Client: Which surface of the target does this nanobody cover? The target is a helix-turn-helix domain-containing protein from Macrococcus.

Target sequence: MVDVEELKRVMVNKGVTNERLSEELNIDPSTLYRRLKNKGSKFNIEEAQKIKEVLNLSDRAAIKIFFKK

Starting nanobody: QVQLQESGGGLVMTGGSLRLSCAVSGRISSSYAMAWFRQAPGKEREFVSGMILSNGYTYSADSVKDRFTISRDKTKNTVYLQMNSLKPEDTAVYYCAASRTIFALRHPRADNFAYWGQGTQVTVSS

The predicted pose of the binder on its target:
């Protein structure tokens, strides 16, 4: 499970828009929208790693977001 | 650069316990994910249990989560699999594996792990 609400909160805090994130992930904004609406279940390993890099997430923060139980 | 070597396998009776060890050598980052996989004859490798080294997050397959515990000894650079209440269906070659990304544990398939040990046989008899 992905904690999409926490991901959005971190994006706001870091000034990273959906538009910028979709560009960094090399996906259409509509694809990013669907990923977020589907609780992030479709983010693959490369996309998750890129999000961690763009947002400069610590391992702890990345685990909180991407390994929600 | 990373070498993994398993040990601790053997023959054990149903209901018994074993502790497997995975000695890790070479350059390893706290951002690595470590995992145990197993392969029974005629079957594909399947995920057993995994750990993120930086903070100790663990995740185990449903079939073993109440019986197997993954752990780490940082001072010996060793990862362990404590296997309790063993059953004949746990019979397999057990492999230690590593990935450079913590996200391999979101999708714990063998294809997502780059480093492998040679395996250690565990045999559980009736």

Consultant: It covers a largely helical patch where the target's hydrophobic I45, A48, I63, F66 and F67 lie beside polar Q49 and charged K52, D59 and R60. Numbering is sequential along each chain, not an antibody scheme. All structures and binding outcomes here are predictions, with no affinity measurements behind them.

Client: The first trial swaps I102L and H107Y in CDR3. I102 touches target F67, and H107 touches target I45. What happens?

Consultant: Predicted affinity rises, so this becomes the parent sequence, the best so far and the base for further swaps. L102 adds target D59, and Y107 hydrogen-bonds to the target's F43 backbone. Either could explain the gain.

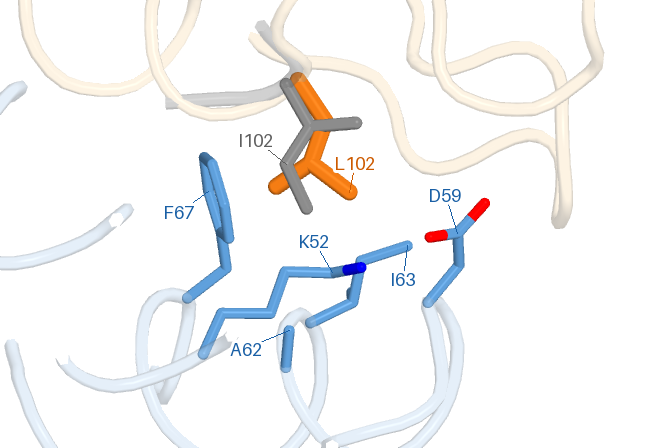
I102L near target D59 and F67, with the old side chain gray, the new one orange and target residues blue. Throughout, dashed lines are the polar contacts of just the one model drawn; the discussion ignores those that don't recur across predictions.

Client: What about F103I? That CDR3 ring sits against target I45, A48, Q49, K52 and F66.

Consultant: The variant is predicted to bind far more weakly and has no reliable pose. A smaller, branched isoleucine probably cannot fill the ring's space.

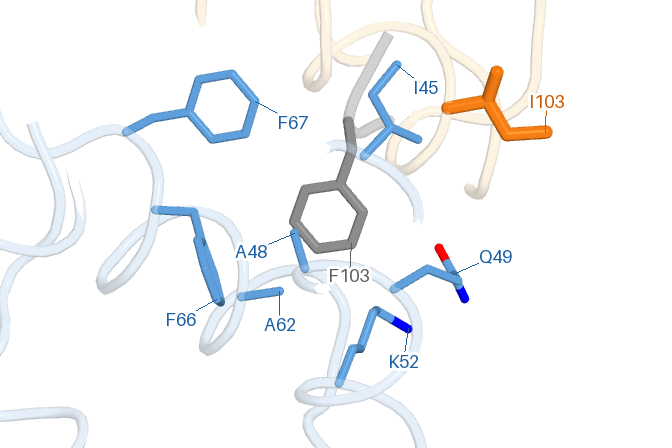
F103I overlaid on the parent pose, near target I45, A48, Q49 and F66.

Client: And N55R and Y57L in CDR2, with L102F? On the target, N55 touches I63, Y57 touches I63 and F67, and L102 touches D59 and F67.

Consultant: Predicted affinity is about level, and the parent sequence stays. F102 adds target A62 and I63, but L57 only grazes I63, and R55 approaches the target's like-charged R60. Gains and losses may cancel.

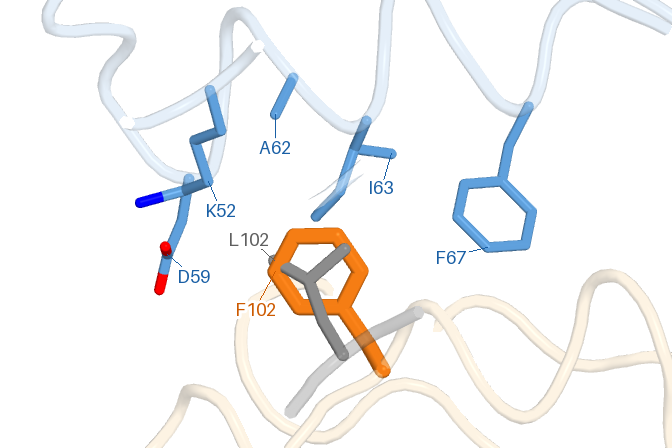
L102F with target D59, A62, I63 and F67.

Client: How does Y107K fare? The tyrosine bonds to the target's F43 backbone and rests on I45.

Consultant: It is predicted to bind about as well, and is not adopted. K107 makes no lasting contact, which suggests the tyrosine's contacts are dispensable.

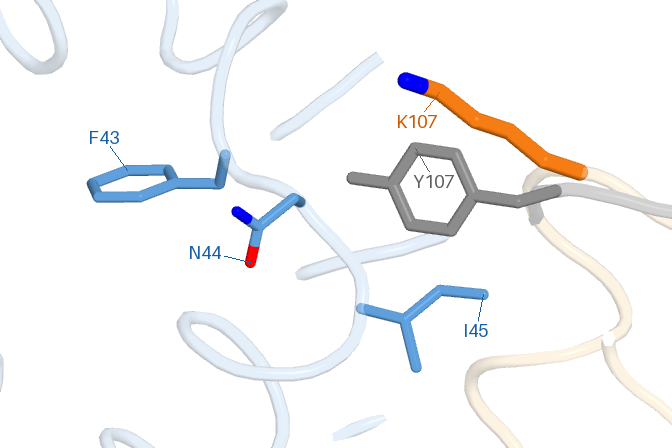
Y107K beside target F43, N44 and I45.

Client: Take F103L with R106L, also in CDR3. F103 fills its site by target A48, while R106 bonds to the target's G40 and F66 backbones and touches F67.

Consultant: Predicted affinity falls. L103 loses target I45 and K52, and L106 lies against F66 and F67 without the hydrogen bonds. Losing the ring is a plausible cause, though the swaps are not separated.

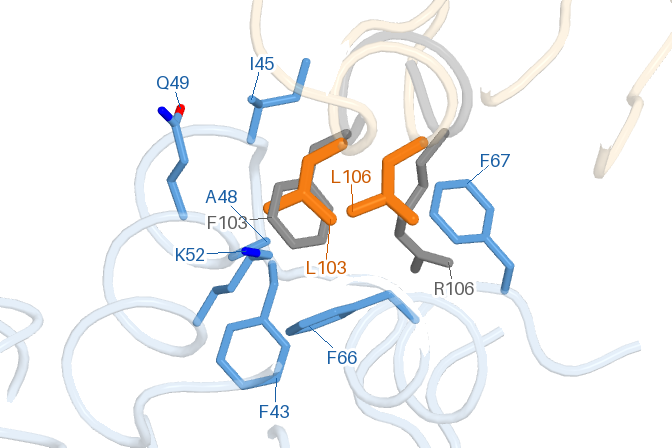
F103L and R106L among target I45, K52, F66 and F67.

Client: What of S54W, T101M and R106N? S54 in CDR2 touches target D59, T101 in CDR3 bonds to target Q49, and R106 has those backbone bonds.

Consultant: The set is computed to be unfavorable, and the nanobody sits differently. W54 meets target A48, Q49, K52 and F67, M101 meets K42 and N44, and N106 keeps the F66 bond. The bulky tryptophan may encourage the shift, but no swap is isolated.

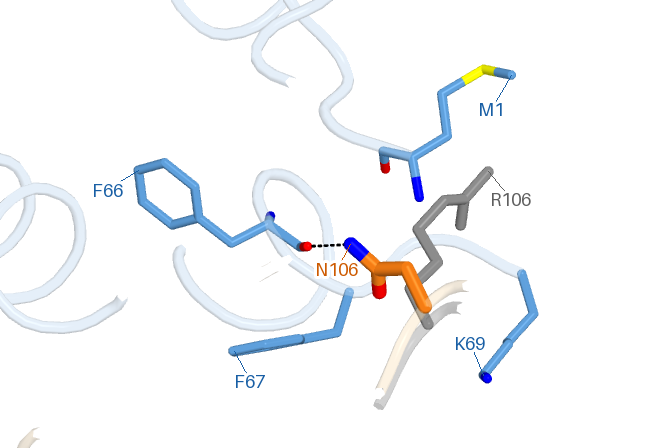
R106N near target F66 and F67, with the old binder overlaid on the new pose.

Client: Suppose the swaps are T101S, R106M and D111G. T101 and R106 make the bonds just described, and D111 in CDR3 has no stable contact.

Consultant: This variant is predicted to bind more tightly and becomes the parent sequence. M106 nestles against target A48, F66 and F67, S101 brushes I45 and Q49, and G111 has no regular partner. Flexible, nonpolar methionine plausibly suits that hydrophobic patch, although the credit belongs to the trio.

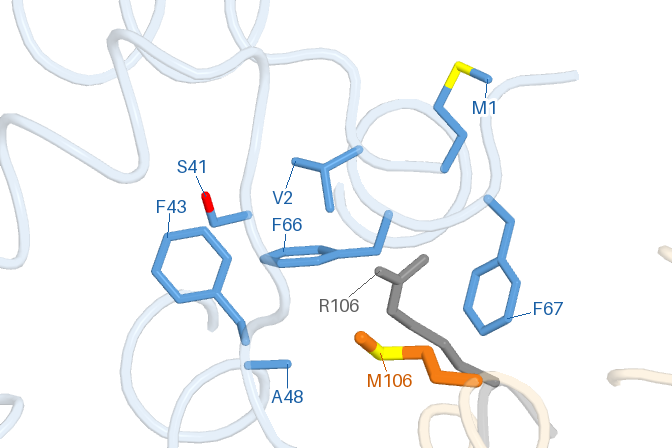
R106M with target A48, F66 and F67.

Client: Binder residues Y57 and L105 both lean on target F67. What do Y57V and L105E do?

Consultant: Binding becomes far less likely, by the model, and no dependable pose emerges. Shrinking one side chain and charging the other probably strips hydrophobic cover from F67.

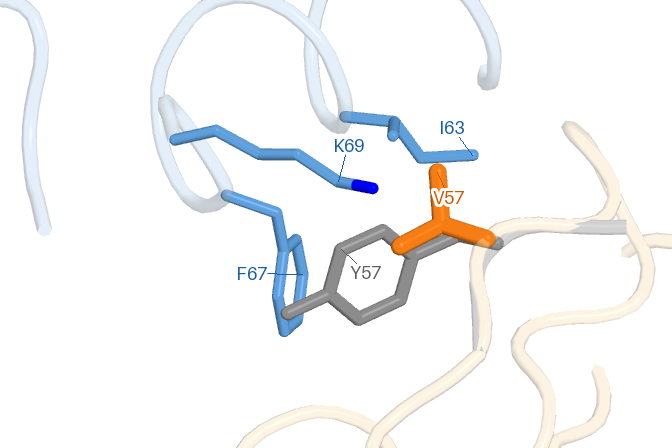
Y57V overlaid on the parent pose, near target I63 and F67.

Client: How about I52T, S54R and N55D in CDR2? On the target, I52 touches I63 and F67, S54 touches D59, and N55 touches I63.

Consultant: Predicted affinity falls sharply, leaving no trustworthy pose to inspect. Threonine may weaken the hydrophobic contact, or arginine may crowd the space near target D59 and R60.

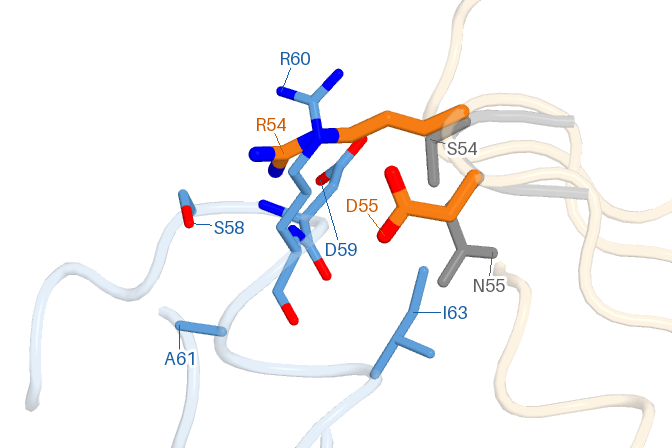
S54R and N55D overlaid on the parent pose, near target D59, R60 and I63.

Client: And N55D with Y107R? N55 touches target I63, while Y107 contacts target F43, N44 and I45, bonding to the F43 backbone.

Consultant: The prediction hardly moves, so neither is kept. D55 still touches I63, and R107 bonds to the target's S41 and F43 backbones while retaining I45. Position 107 again looks tolerant.

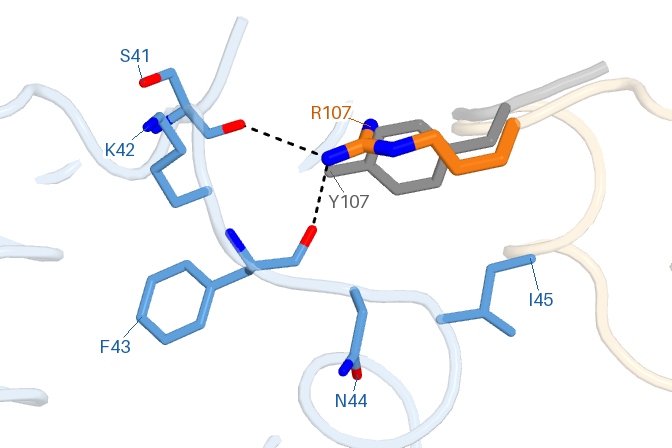
Y107R beside target S41, F43 and I45.

Client: What does N55E do alone, at that same contact with target I63?

Consultant: It is predicted to bind better and joins the parent sequence. E55 keeps I63, adds target D59 and forms a salt bridge with R60, while binder S54 gains a hydrogen bond to D59. Glutamate is one carbon longer than aspartate, which probably lets it reach a charge that D55 does not.

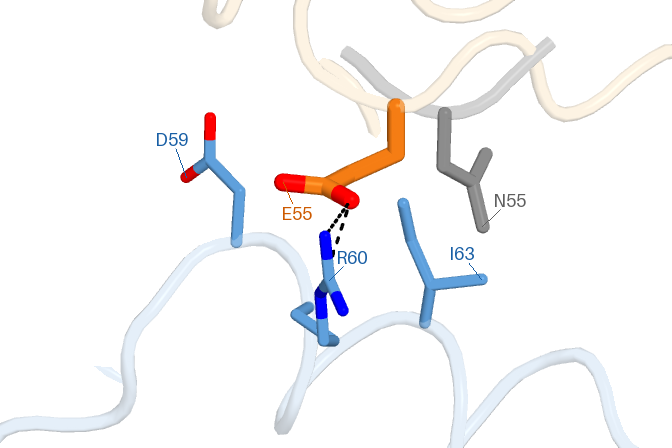
N55E with target D59, R60 and I63.

Client: And I52K, where the isoleucine lies against target I63 and F67?

Consultant: That is computed to be strongly unfavorable, with no convincing pose. Burying a charge against two hydrophobic side chains is likely costly.

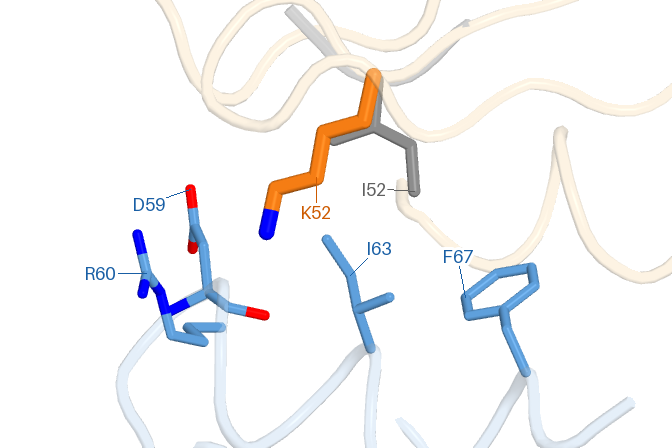
I52K overlaid on the parent pose, near target I63 and F67.

Client: Consider Y57W, L102P and N112D. Y57 covers target I63 and F67, L102 touches target D59 and F67, and N112 in CDR3 touches target I45.

Consultant: The variant is predicted to bind much worse. W57 and D112 keep their partners, but P102 only skims F67, and binder S31 and Y107 lose their hydrogen bonds. Proline may distort CDR3, though the other swaps could contribute.

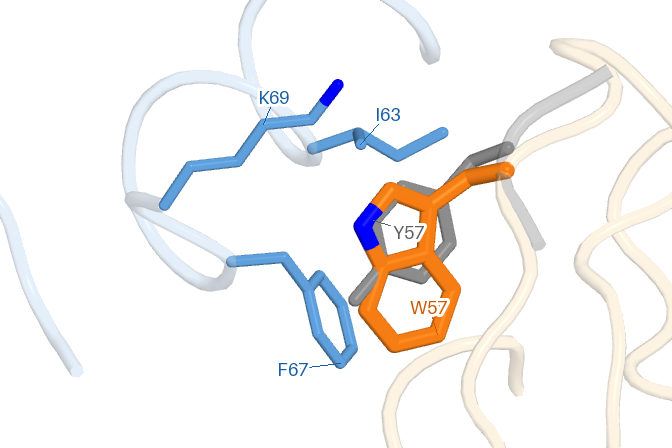
Y57W near target I63, F67 and K69.

Client: What about S30R, S101Q and N112L? S30 in CDR1 grazes target D59, S101 now bonds to target Q49, and N112 touches target I45.

Consultant: There is a large fall in predicted affinity. R30 finds no steady partner, Q101 loses the hydrogen bond, and L112 scarcely reaches I45. Binder L105 also leaves target F67, so CDR3 may sit less snugly.

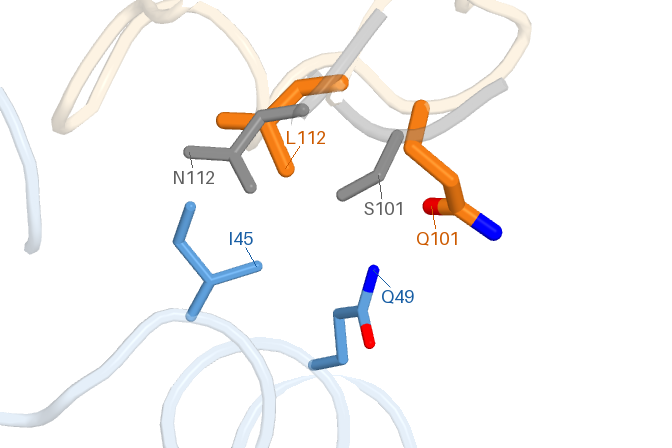
S101Q and N112L with target I45 and Q49.

Client: How do S31T, Y57V and F103Y fare? S31 bonds to target D59, Y57 covers target I63 and F67, and F103 occupies its site by target A48.

Consultant: Together they make binding much less likely, by the model. Y103 gains a bond to the A48 backbone, but T31 loses its bond, V57 loses steady contact, and binder L105 comes off F67. Those losses may outweigh the new bond, and tyrosine's own effect is unresolved.

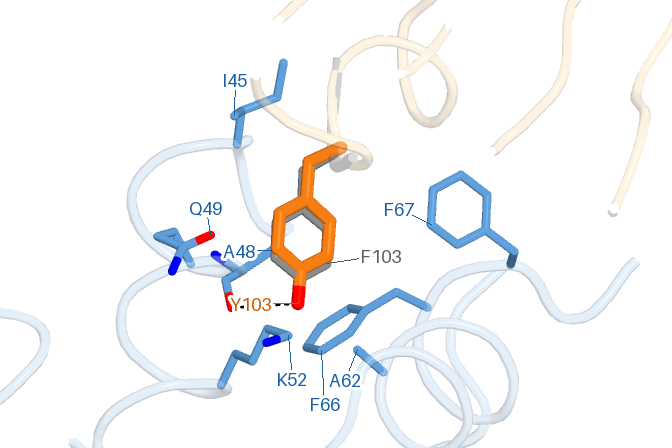
F103Y among target A48, Q49, K52 and F66.

Client: And S99A, at a CDR3 position with no persistent target contact?

Consultant: Predicted affinity is essentially unchanged, and the parent sequence stands. Alanine makes no steady contact either, so the hydroxyl seems to matter little.

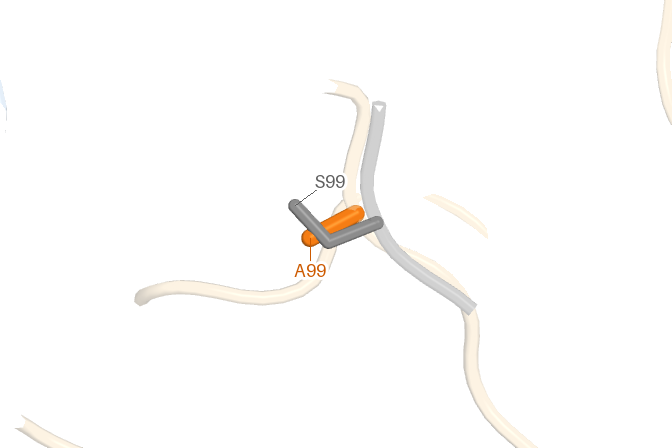
S99A, with no target residue close enough to draw.

Client: What about I28T in CDR1, which also lacks a regular partner?

Consultant: It is about as likely to bind, by the model, and is not carried forward. T28 stays clear of the target, which probably explains the indifference.

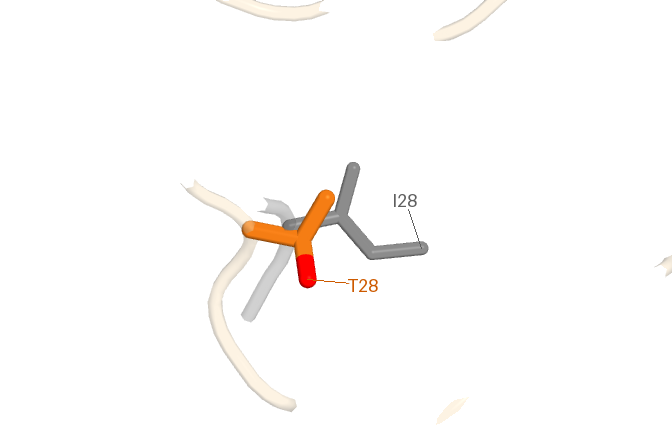
I28T, with no target residue near enough to show.

Client: What happens with F103R, L105I and Y107L? F103 fills its usual site, L105 touches target F67, and Y107 contacts target F43, N44 and I45.

Consultant: The variant is predicted to bind far more weakly and cannot be placed with confidence. Arginine in the ring's largely hydrophobic site is the likeliest cause, though it is not tested alone.

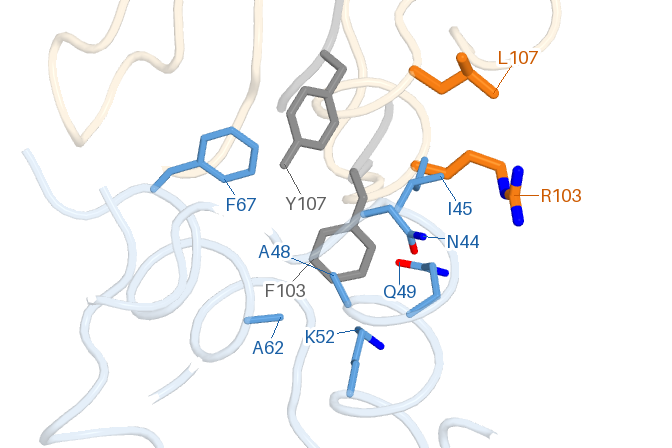
F103R and Y107L near target N44, I45, A48 and Q49.

Client: Which design comes out best overall?

Consultant: The one carrying N55E, T101S, I102L, R106M, H107Y and D111G. It is predicted to bind far better than the start, with a confidently modelled interface.

Its sequence is: QVQLQESGGGLVMTGGSLRLSCAVSGRISSSYAMAWFRQAPGKEREFVSGMILSEGYTYSADSVKDRFTISRDKTKNTVYLQMNSLKPEDTAVYYCAASRSLFALMYPRAGNFAYWGQGTQVTVSS

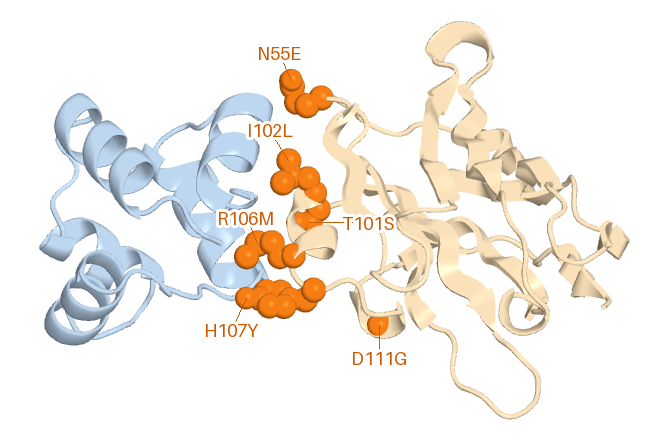
The final complex, with the target pale blue, the binder pale orange and side chains that differ from the start as orange spheres.

Client: So what does this target want from a binder?

Consultant: The predictions favor a hydrophobic center. Binder F103 supplies a ring against target I45, A48 and F66, while binder I52, Y57, L102, L105 and M106 surround target F67. At the rim, they favor a glutamate at 55 that reaches target R60, and small hydroxyl side chains, with S31 and S54 bonding to target D59 and S101 to target Q49. Binder position 107 accepts tyrosine, lysine or arginine, and 28 and 99 tolerate the swaps tried.

The clearest things to avoid, by the model, are trading the ring at 103 for a smaller aliphatic side chain and putting a charge at 52. Proline at 102, glutamate at 105 and valine at 57 also look risky, though that evidence comes only from combined swaps.